# Fitting a nanobody to a patch of aromatic rings and charges

How can a binder cover exposed aromatic and aliphatic side chains without stranding the charged groups beside them? Burying nonpolar surface is generally favorable, but polar groups that lose their water need new partners. This was the problem posed by a PHD-type domain-containing protein from Heterotrichida.

Target sequence: MTSKSACVAKKSSGTSIVEYKNLRLNDETFSVGDVVVIKEYNDDSCYGTLVRIWKDKEKADPLARVRWFYKPTDVFGVDYDFISQAELFDSDHEQDIWVVCLYSKAKVLPFEEYHALDEADDDIFFTRAKYFHKENIIRPGFEEWKRACVCNSIINPDSLYVSCDQCSELYHPECIGFVENENEPWLCSKCMKEC

Starting nanobody: QVQLQESGGGLVQAGGSLRLSCAASGSITRAYPIGWYRQAPGKLRELVAAIAGNGNTLYADSVKGRFTISRDNAKNTVYLQMNSLKAEDTAVYYCNAQKFGPRDSSEYWGQGTQVTVSS

Predicted starting complex, target first:
Amino acid sequence: MTSKSACVAKKSSGTSIVEYKNLRLNDETFSVGDVVVIKEYNDDSCYGTLVRIWKDKEKADPLARVRWFYKPTDVFGVDYDFISQAELFDSDHEQDIWVVCLYSKAKVLPFEEYHALDEADDDIFFTRAKYFHKENIIRPGFEEWKRACVCNSIINPDSLYVSCDQCSELYHPECIGFVENENEPWLCSKCMKEC
Amino acid sequence: QVQLQESGGGLVQAGGSLRLSCAASGSITRAYPIGWYRQAPGKLRELVAAIAGNGNTLYADSVKGRFTISRDNAKNTVYLQMNSLKAEDTAVYYCNAQKFGPRDSSEYWGQGTQVTVSS
Repeated sequence: MTSKSACVAKKSSGTSIVEYKNLRLNDETFSVGDVVVIKEYNDDSCYGTLVRIWKDKEKADPLARVRWFYKPTDVFGVDYDFISQAELFDSDHEQDIWVVCLYSKAKVLPFEEYHALDEADDDIFFTRAKYFHKENIIRPGFEEWKRACVCNSIINPDSLYVSCDQCSELYHPECIGFVENENEPWLCSKCMKEC
Repeated sequence: QVQLQESGGGLVQAGGSLRLSCAASGSITRAYPIGWYRQAPGKLRELVAAIAGNGNTLYADSVKGRFTISRDNAKNTVYLQMNSLKAEDTAVYYCNAQKFGPRDSSEYWGQGTQVTVSS
């Protein structure tokens, strides 16, 4: 009963694209959703989320779409004392790259998970804000970032804190004149007064 | 000014070999990934081989085992050794350098070099 094939011609333009969930390259398997490392000259690295692996069958051109993380030095013109050396900013910036440029994998954790680690390897990073590269802004802004201690400074996970054994609030030892007593739980001044 | 210069193309009989060179200059550093593309008349430009700054390589299935891409960092030059050439390898071969990254991305193309494989 069908005398026409016009709908077939309309569909052929989309069949040249193949999507992949995984890519094997040099004994490494990269999956969509992984954080990938792109090595630059002199051991500099760029980091991004692998959001797409795809190929146009009519081109021998396998591509990886990466959503870039930005380093603090790429976002700010100043050096803030509350910014961690493991800090990265997620972004809205995507780019297609050659799959051969994928070097290795890394981890980028939410801030809360990173700060809860006892010890972090050099290839573990965290993010607590997203950079919108066209507007040149971060969200959430600094006013919304978690703060601690009597000084009410933004938490830098690289800083040393003591935690109250009752309320779990964090304090810089130097801000409160902390004196360690290994045989007793430590309580902040608020929790000491509640007794 | 030209920042990528291809050379080494020419006429060769089937089964023969050629070595293409891509000499990079100016702002193109040895850290840039370099790719060889080819385009035959009436066909789309296709990636043949690429080499990343870390030395990782990629080949199109049609050239695996026959072509080898390599880099001489001292000369800032990328080579494509083409062995066991076939008539279907006839094309203009282009060198492409790209920088990928959040801060800065750039792309450079050479002018191309003709490779003709005769039967």

Every structure and binding outcome here was computed by a predictive model, and none was measured. Residues are numbered sequentially along each chain, without an antibody numbering scheme. Target residues are labelled as such, and all others are the binder's.

## The surface around target W98 and V100

Round 1 tried G35L+T57P. G35 in CDR1 grazed target W98, and T57 in CDR2 grazed target V100. In this binder, the pair reduced predicted binding and was dropped. L35 packed against the tryptophan, but P33 no longer did, and framework Y37 lost its hydrogen bond to it. P57 found no lasting partner.

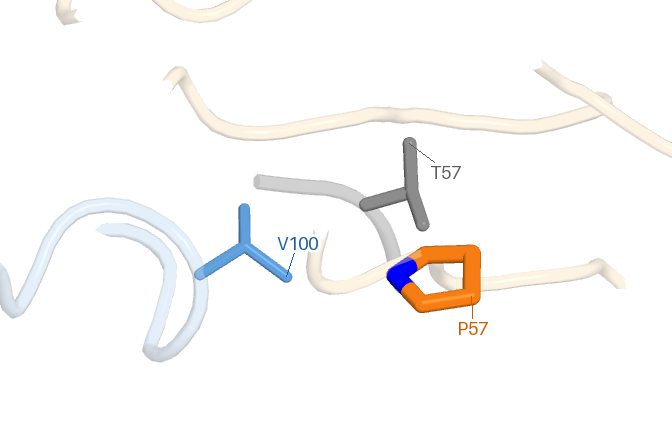
T57P near target V100, with the old side chain gray, the new one orange and target residues blue. The close-ups each come from a single predicted structure, whose polar contacts are dashed; the discussion ignores those that don't recur across predictions.

Round 2 put G35M+T57L at the same lightly engaged positions. Carrying these, the binder was expected to attach with about equal firmness, so the starting design stayed. M35 lay against target W98 at the apparent expense of P33, Y37 and A50, while L57 only brushed target V100. Extra bulk at 35 seemed to trade one contact for others.

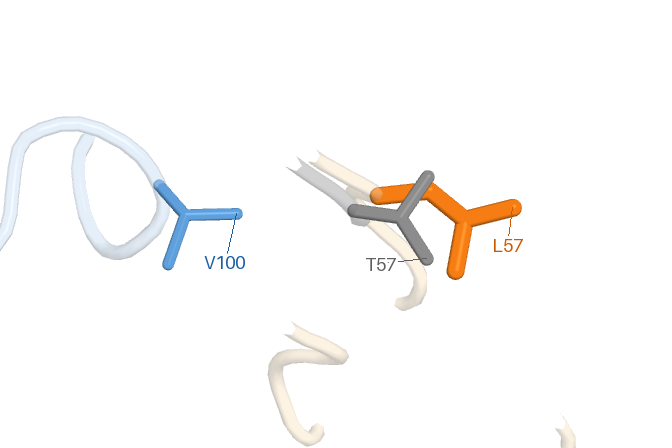
T57L beside target V100.

Round 3 tested P33V+P102F. P33 in CDR1 rested on target W98 and C101. P102 in CDR3 lay against target C46, W68 and Y70, with backbone hydrogen bonds to target Y70 and H93. Predicted binding by this variant trailed far behind that of the best design so far. Both new side chains found contacts, but the pose shifted, breaking the hydrogen bonds from Y37 to target W98 and from G101 to target Q95. Replacing both rigid prolines may have unsettled the loops.

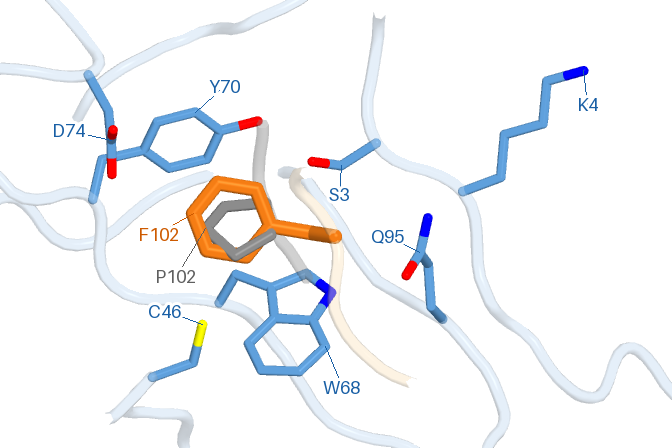
P102F among target C46, W68, Y70 and D74.

Round 4 made A52L+L58V in CDR2, where A52 touched target V100 and C101, and L58 touched target P62 and V100. Modelled binding under these changes was impaired. L52 additionally reached target W98, V58 exchanged target P62 for D61, and N56 lost its hydrogen bond to target N26. Leucine may have been too large for a snug position, though its effect was not isolated.

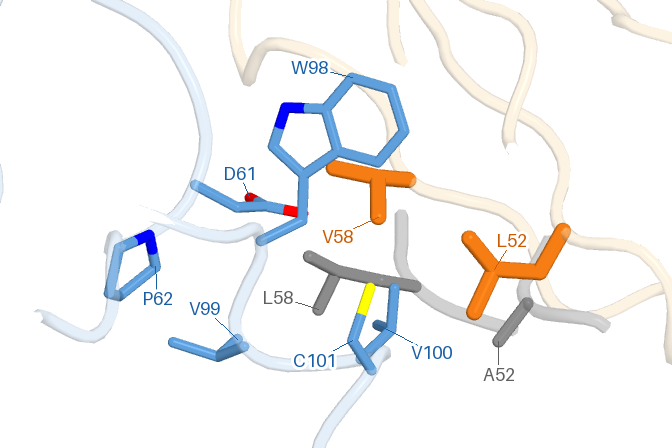
A52L and L58V near target D61, P62, W98, V100 and C101.

Round 5 introduced A31L+A50D. A31 in CDR1 contacted target Y41, and A50 in CDR2 contacted target W98. I read the prediction as a non-event for binding, and neither change was kept. L31 barely reached the target, while D50 lay against target W98 and V100. Y37 lost its hydrogen bond, but new ones from N54 and N56 to the target backbone may have compensated.

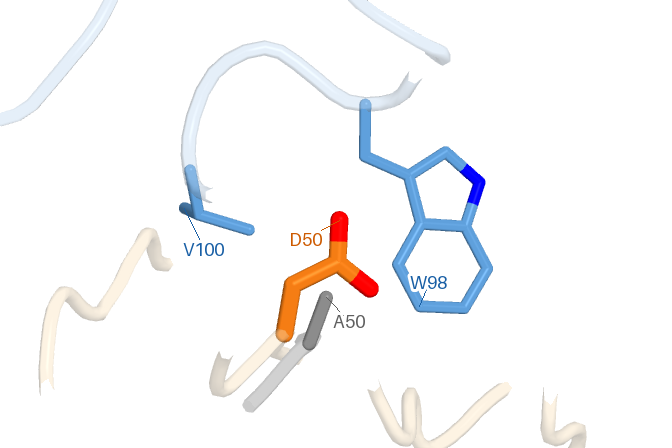
A50D beside target W98 and V100.

## The polar rim and the aromatic patch at target W68

Round 6 tried N56S+S105N. N56 hydrogen-bonded to target N26, and S105 in CDR3 skimmed target Q95. In this binder, the pair did not appreciably alter predicted binding. Serine preserved the bond and N105 only skimmed target H93 and Q95, so these polar swaps apparently changed little.

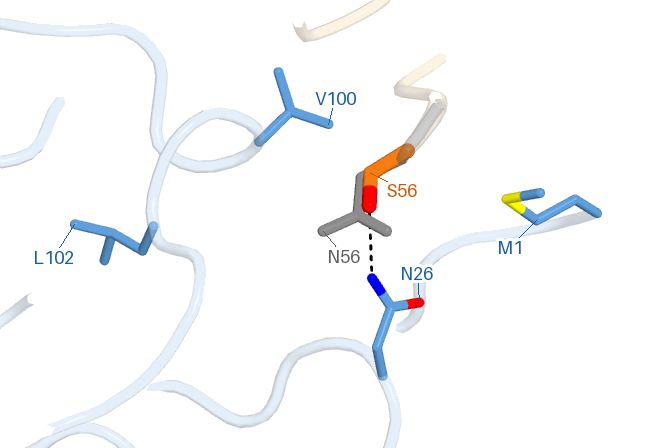
N56S near target N26, V100 and L102.

Round 7 combined L58I, replacing the leucine on target P62 and V100, with G101F, replacing a CDR3 glycine whose backbone bonded to target Q95. Carrying both, the binder was predicted to attach less firmly. F101 spread across target C46, W68, F69, Y70 and H93, but its backbone bond vanished, F100 left target W98, and I58 lost target P62. The large ring probably won its contacts by displacing its neighbors.

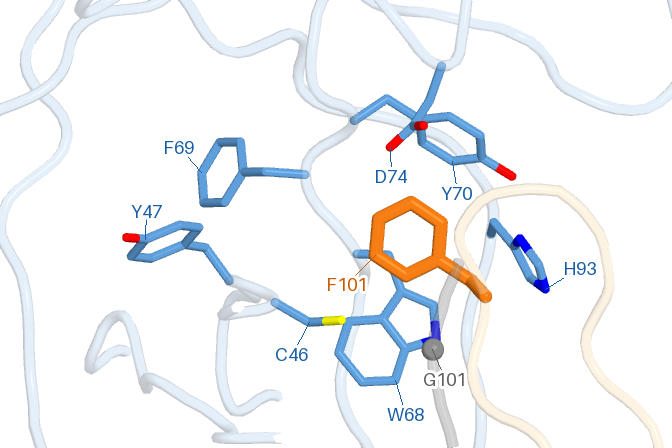
G101F among target C46, W68, F69, Y70 and H93.

Round 8 paired P102F with S105I, replacing the proline on target C46, W68 and Y70 and the serine near target Q95. Computed binding resembled that of the best design so far, still the starting sequence. F102 made only glancing contacts and I105 no steady ones, although new backbone bonds from K99 and G101 may have offset this. Because P102F was tolerated here, the large loss in round 3 more likely involved P33V or that particular combination.

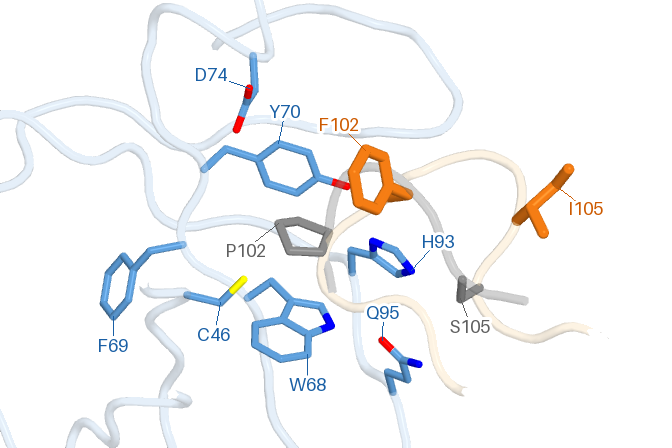
P102F and S105I near target Y70, H93 and Q95.

Round 9 tested G53V+P102Y. G53 in CDR2 had no steady contact, while P102 sat on the aromatic patch. Predicted binding under this pair was improved, and both changes were carried forward. Y102 packed on target W68 and Y70 and hydrogen-bonded to target D74 and the backbone of target K71, bonds that a phenylalanine side chain cannot make. V53 brushed target K39, E40 and Y41. R103 gained salt bridges to target E40 and D44, though it also neared the like charge of target K71. Better polar pairing plausibly helped, but neither change could be credited alone.

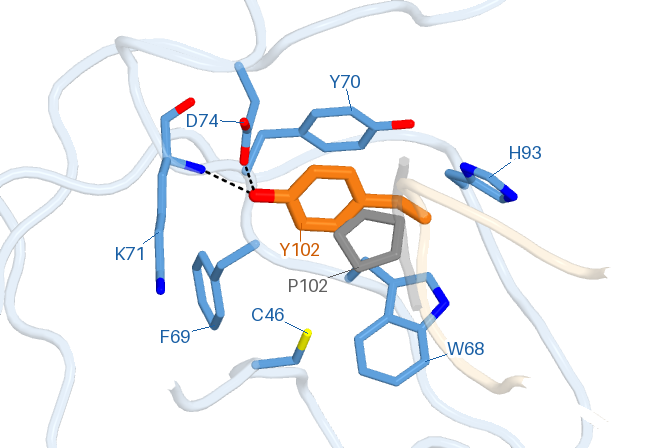
P102Y near target W68, Y70, K71 and D74.

Round 10 added G101S+S105Q at two positions facing target Q95, the first through a backbone bond and the second only loosely. I read the prediction as a gain for binding, and this became the best design so far. S101 kept the backbone bond and added a hydrogen bond to target E40. The longer Q105 packed on target Q95 and bonded to target H93. These polar side chains seemed to reach partners without the crowding suspected for F101.

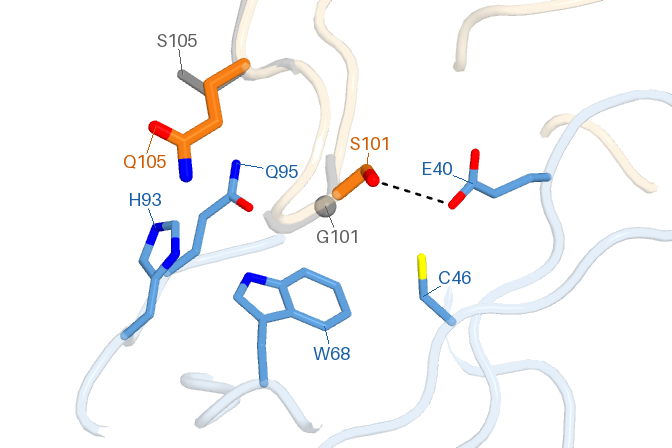
G101S and S105Q with target E40, H93 and Q95.

## The CDR2 edge and the CDR3 tip

Round 11 tried N54F+L58V, where N54 touched target Y103 and L58 touched target V100. In this binder, the pair left predicted binding about the same and was set aside. F54 moved to target K39, and V58 held target V100 while adding target M1. This tolerance of valine cast more suspicion on A52L in round 4, although the background differed.

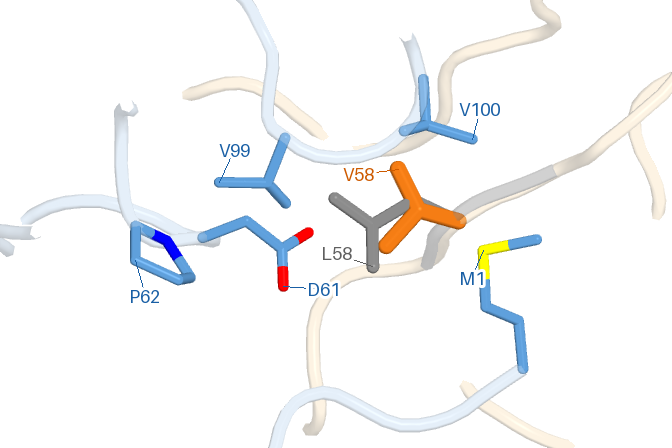
L58V near target M1 and V100.

Round 12 made Y102W+R103Y. Y102 had packed on the aromatic patch and bonded to target K71 and D74, while R103 formed salt bridges with target E40, D44 and D74. Carrying the pair, the binder was expected to attach less firmly. W102 kept the packing without the hydrogen bonds, and Y103 bonded to target E40, which S101 released. Removing a positive charge from among three carboxylates was a likely cost.

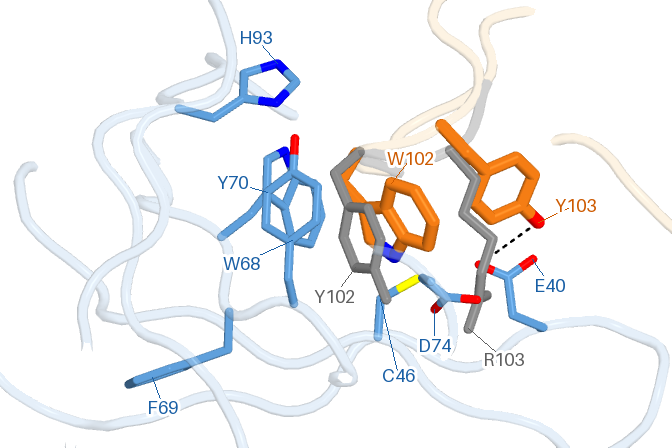
Y102W and R103Y near target E40, W68, Y70 and D74.

Round 13 tested P33A+Y102P, replacing the proline on target W98 and C101 and the tyrosine bonded to target K71 and D74. Predicted binding by this variant surpassed that of the best design so far, and both changes were kept. A33 still touched target W98, and the restored P102 packed on target C46, W68 and Y70. V53 settled against target E40, and N54 gained a bond to the backbone of target V100. S101 lost its bond to target E40, and R103 moved away from target D44 and K71. The smaller alanine may have let CDR2 seat more closely. Evidently the tyrosine's hydrogen bonds were dispensable in this setting.

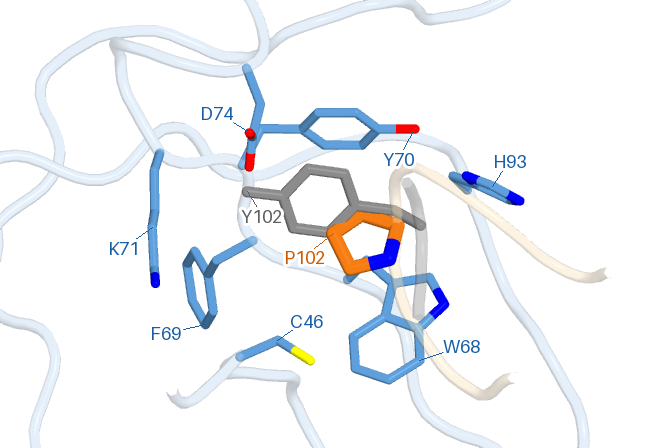
Y102P against target C46, W68 and Y70.

Round 14 tried N56R+L58M. N56 bonded to target N26, and L58 lay on target P62 and V100. Modelled binding under these changes was preserved, and they were not adopted. R56 bonded to the backbone of target L102 and Y103, and M58 retained target V100. However, N54 lost its bonds to the backbone of target V100 and C101, suggesting an even exchange.

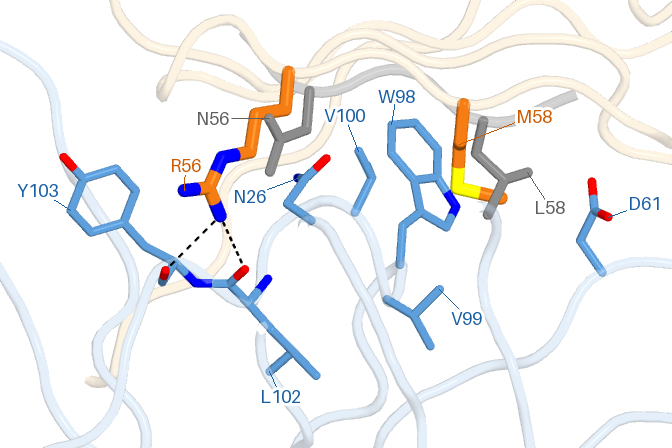
N56R and L58M near target N26, D61, V100, L102 and Y103.

Round 15 paired A52P with N56R, replacing the alanine on target V100 and C101 and the asparagine bonded to target N26. I read this prediction as neutral for binding, so the best design so far stood. Compact P52 kept alanine's contacts, and R56 again bonded to the backbone of target L102 and Y103. The contacts did not explain why these extra bonds brought no gain.

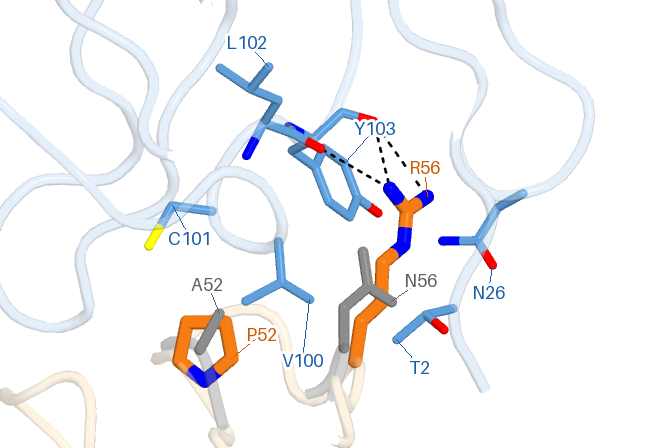
A52P and N56R near target N26, V100, C101, L102 and Y103.

## What this target wants

The best design overall came from round 13 and carried P33A+G53V+G101S+S105Q. Its predicted binding was far better than that of the starting design, and its interface was modelled with confidence.

Final nanobody: QVQLQESGGGLVQAGGSLRLSCAASGSITRAYAIGWYRQAPGKLRELVAAIAVNGNTLYADSVKGRFTISRDNAKNTVYLQMNSLKAEDTAVYYCNAQKFSPRDQSEYWGQGTQVTVSS

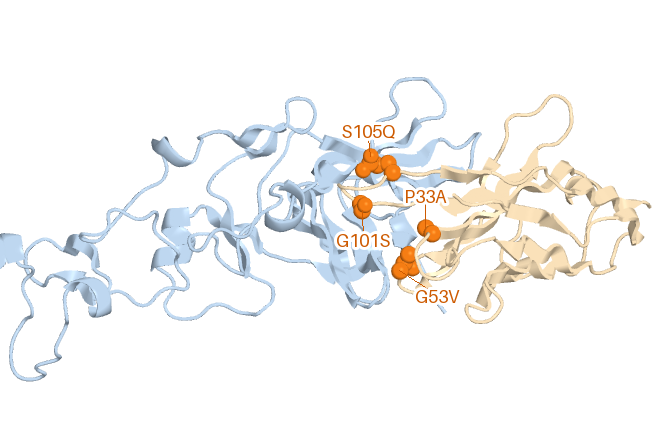
The final complex, with the target pale blue, the binder pale orange and side chains that differ from the start as orange spheres.

The predictions favored enclosing target W98 with small A33 and A50, hydrophobic L47 and F100, and the hydrogen-bonding ring of Y37. Target V100 and C101 suited a compact residue at 52, with a nonpolar side chain at 58 against the valine. Nearby, V53 packed on target E40, while N54 and N56 supplied hydrogen bonds.

In CDR3, the predictions favored small, polar S101, proline at 102 against target W68 and Y70 (tyrosine also served), positive R103 for target E40 and D74, and Q105 along target Q95. They argued against bulk at 52 or 101, valine at 33, proline at 57 and losing the charge at 103, while enlarging 35 brought no benefit. Because changes always came in pairs, these preferences remain inferences.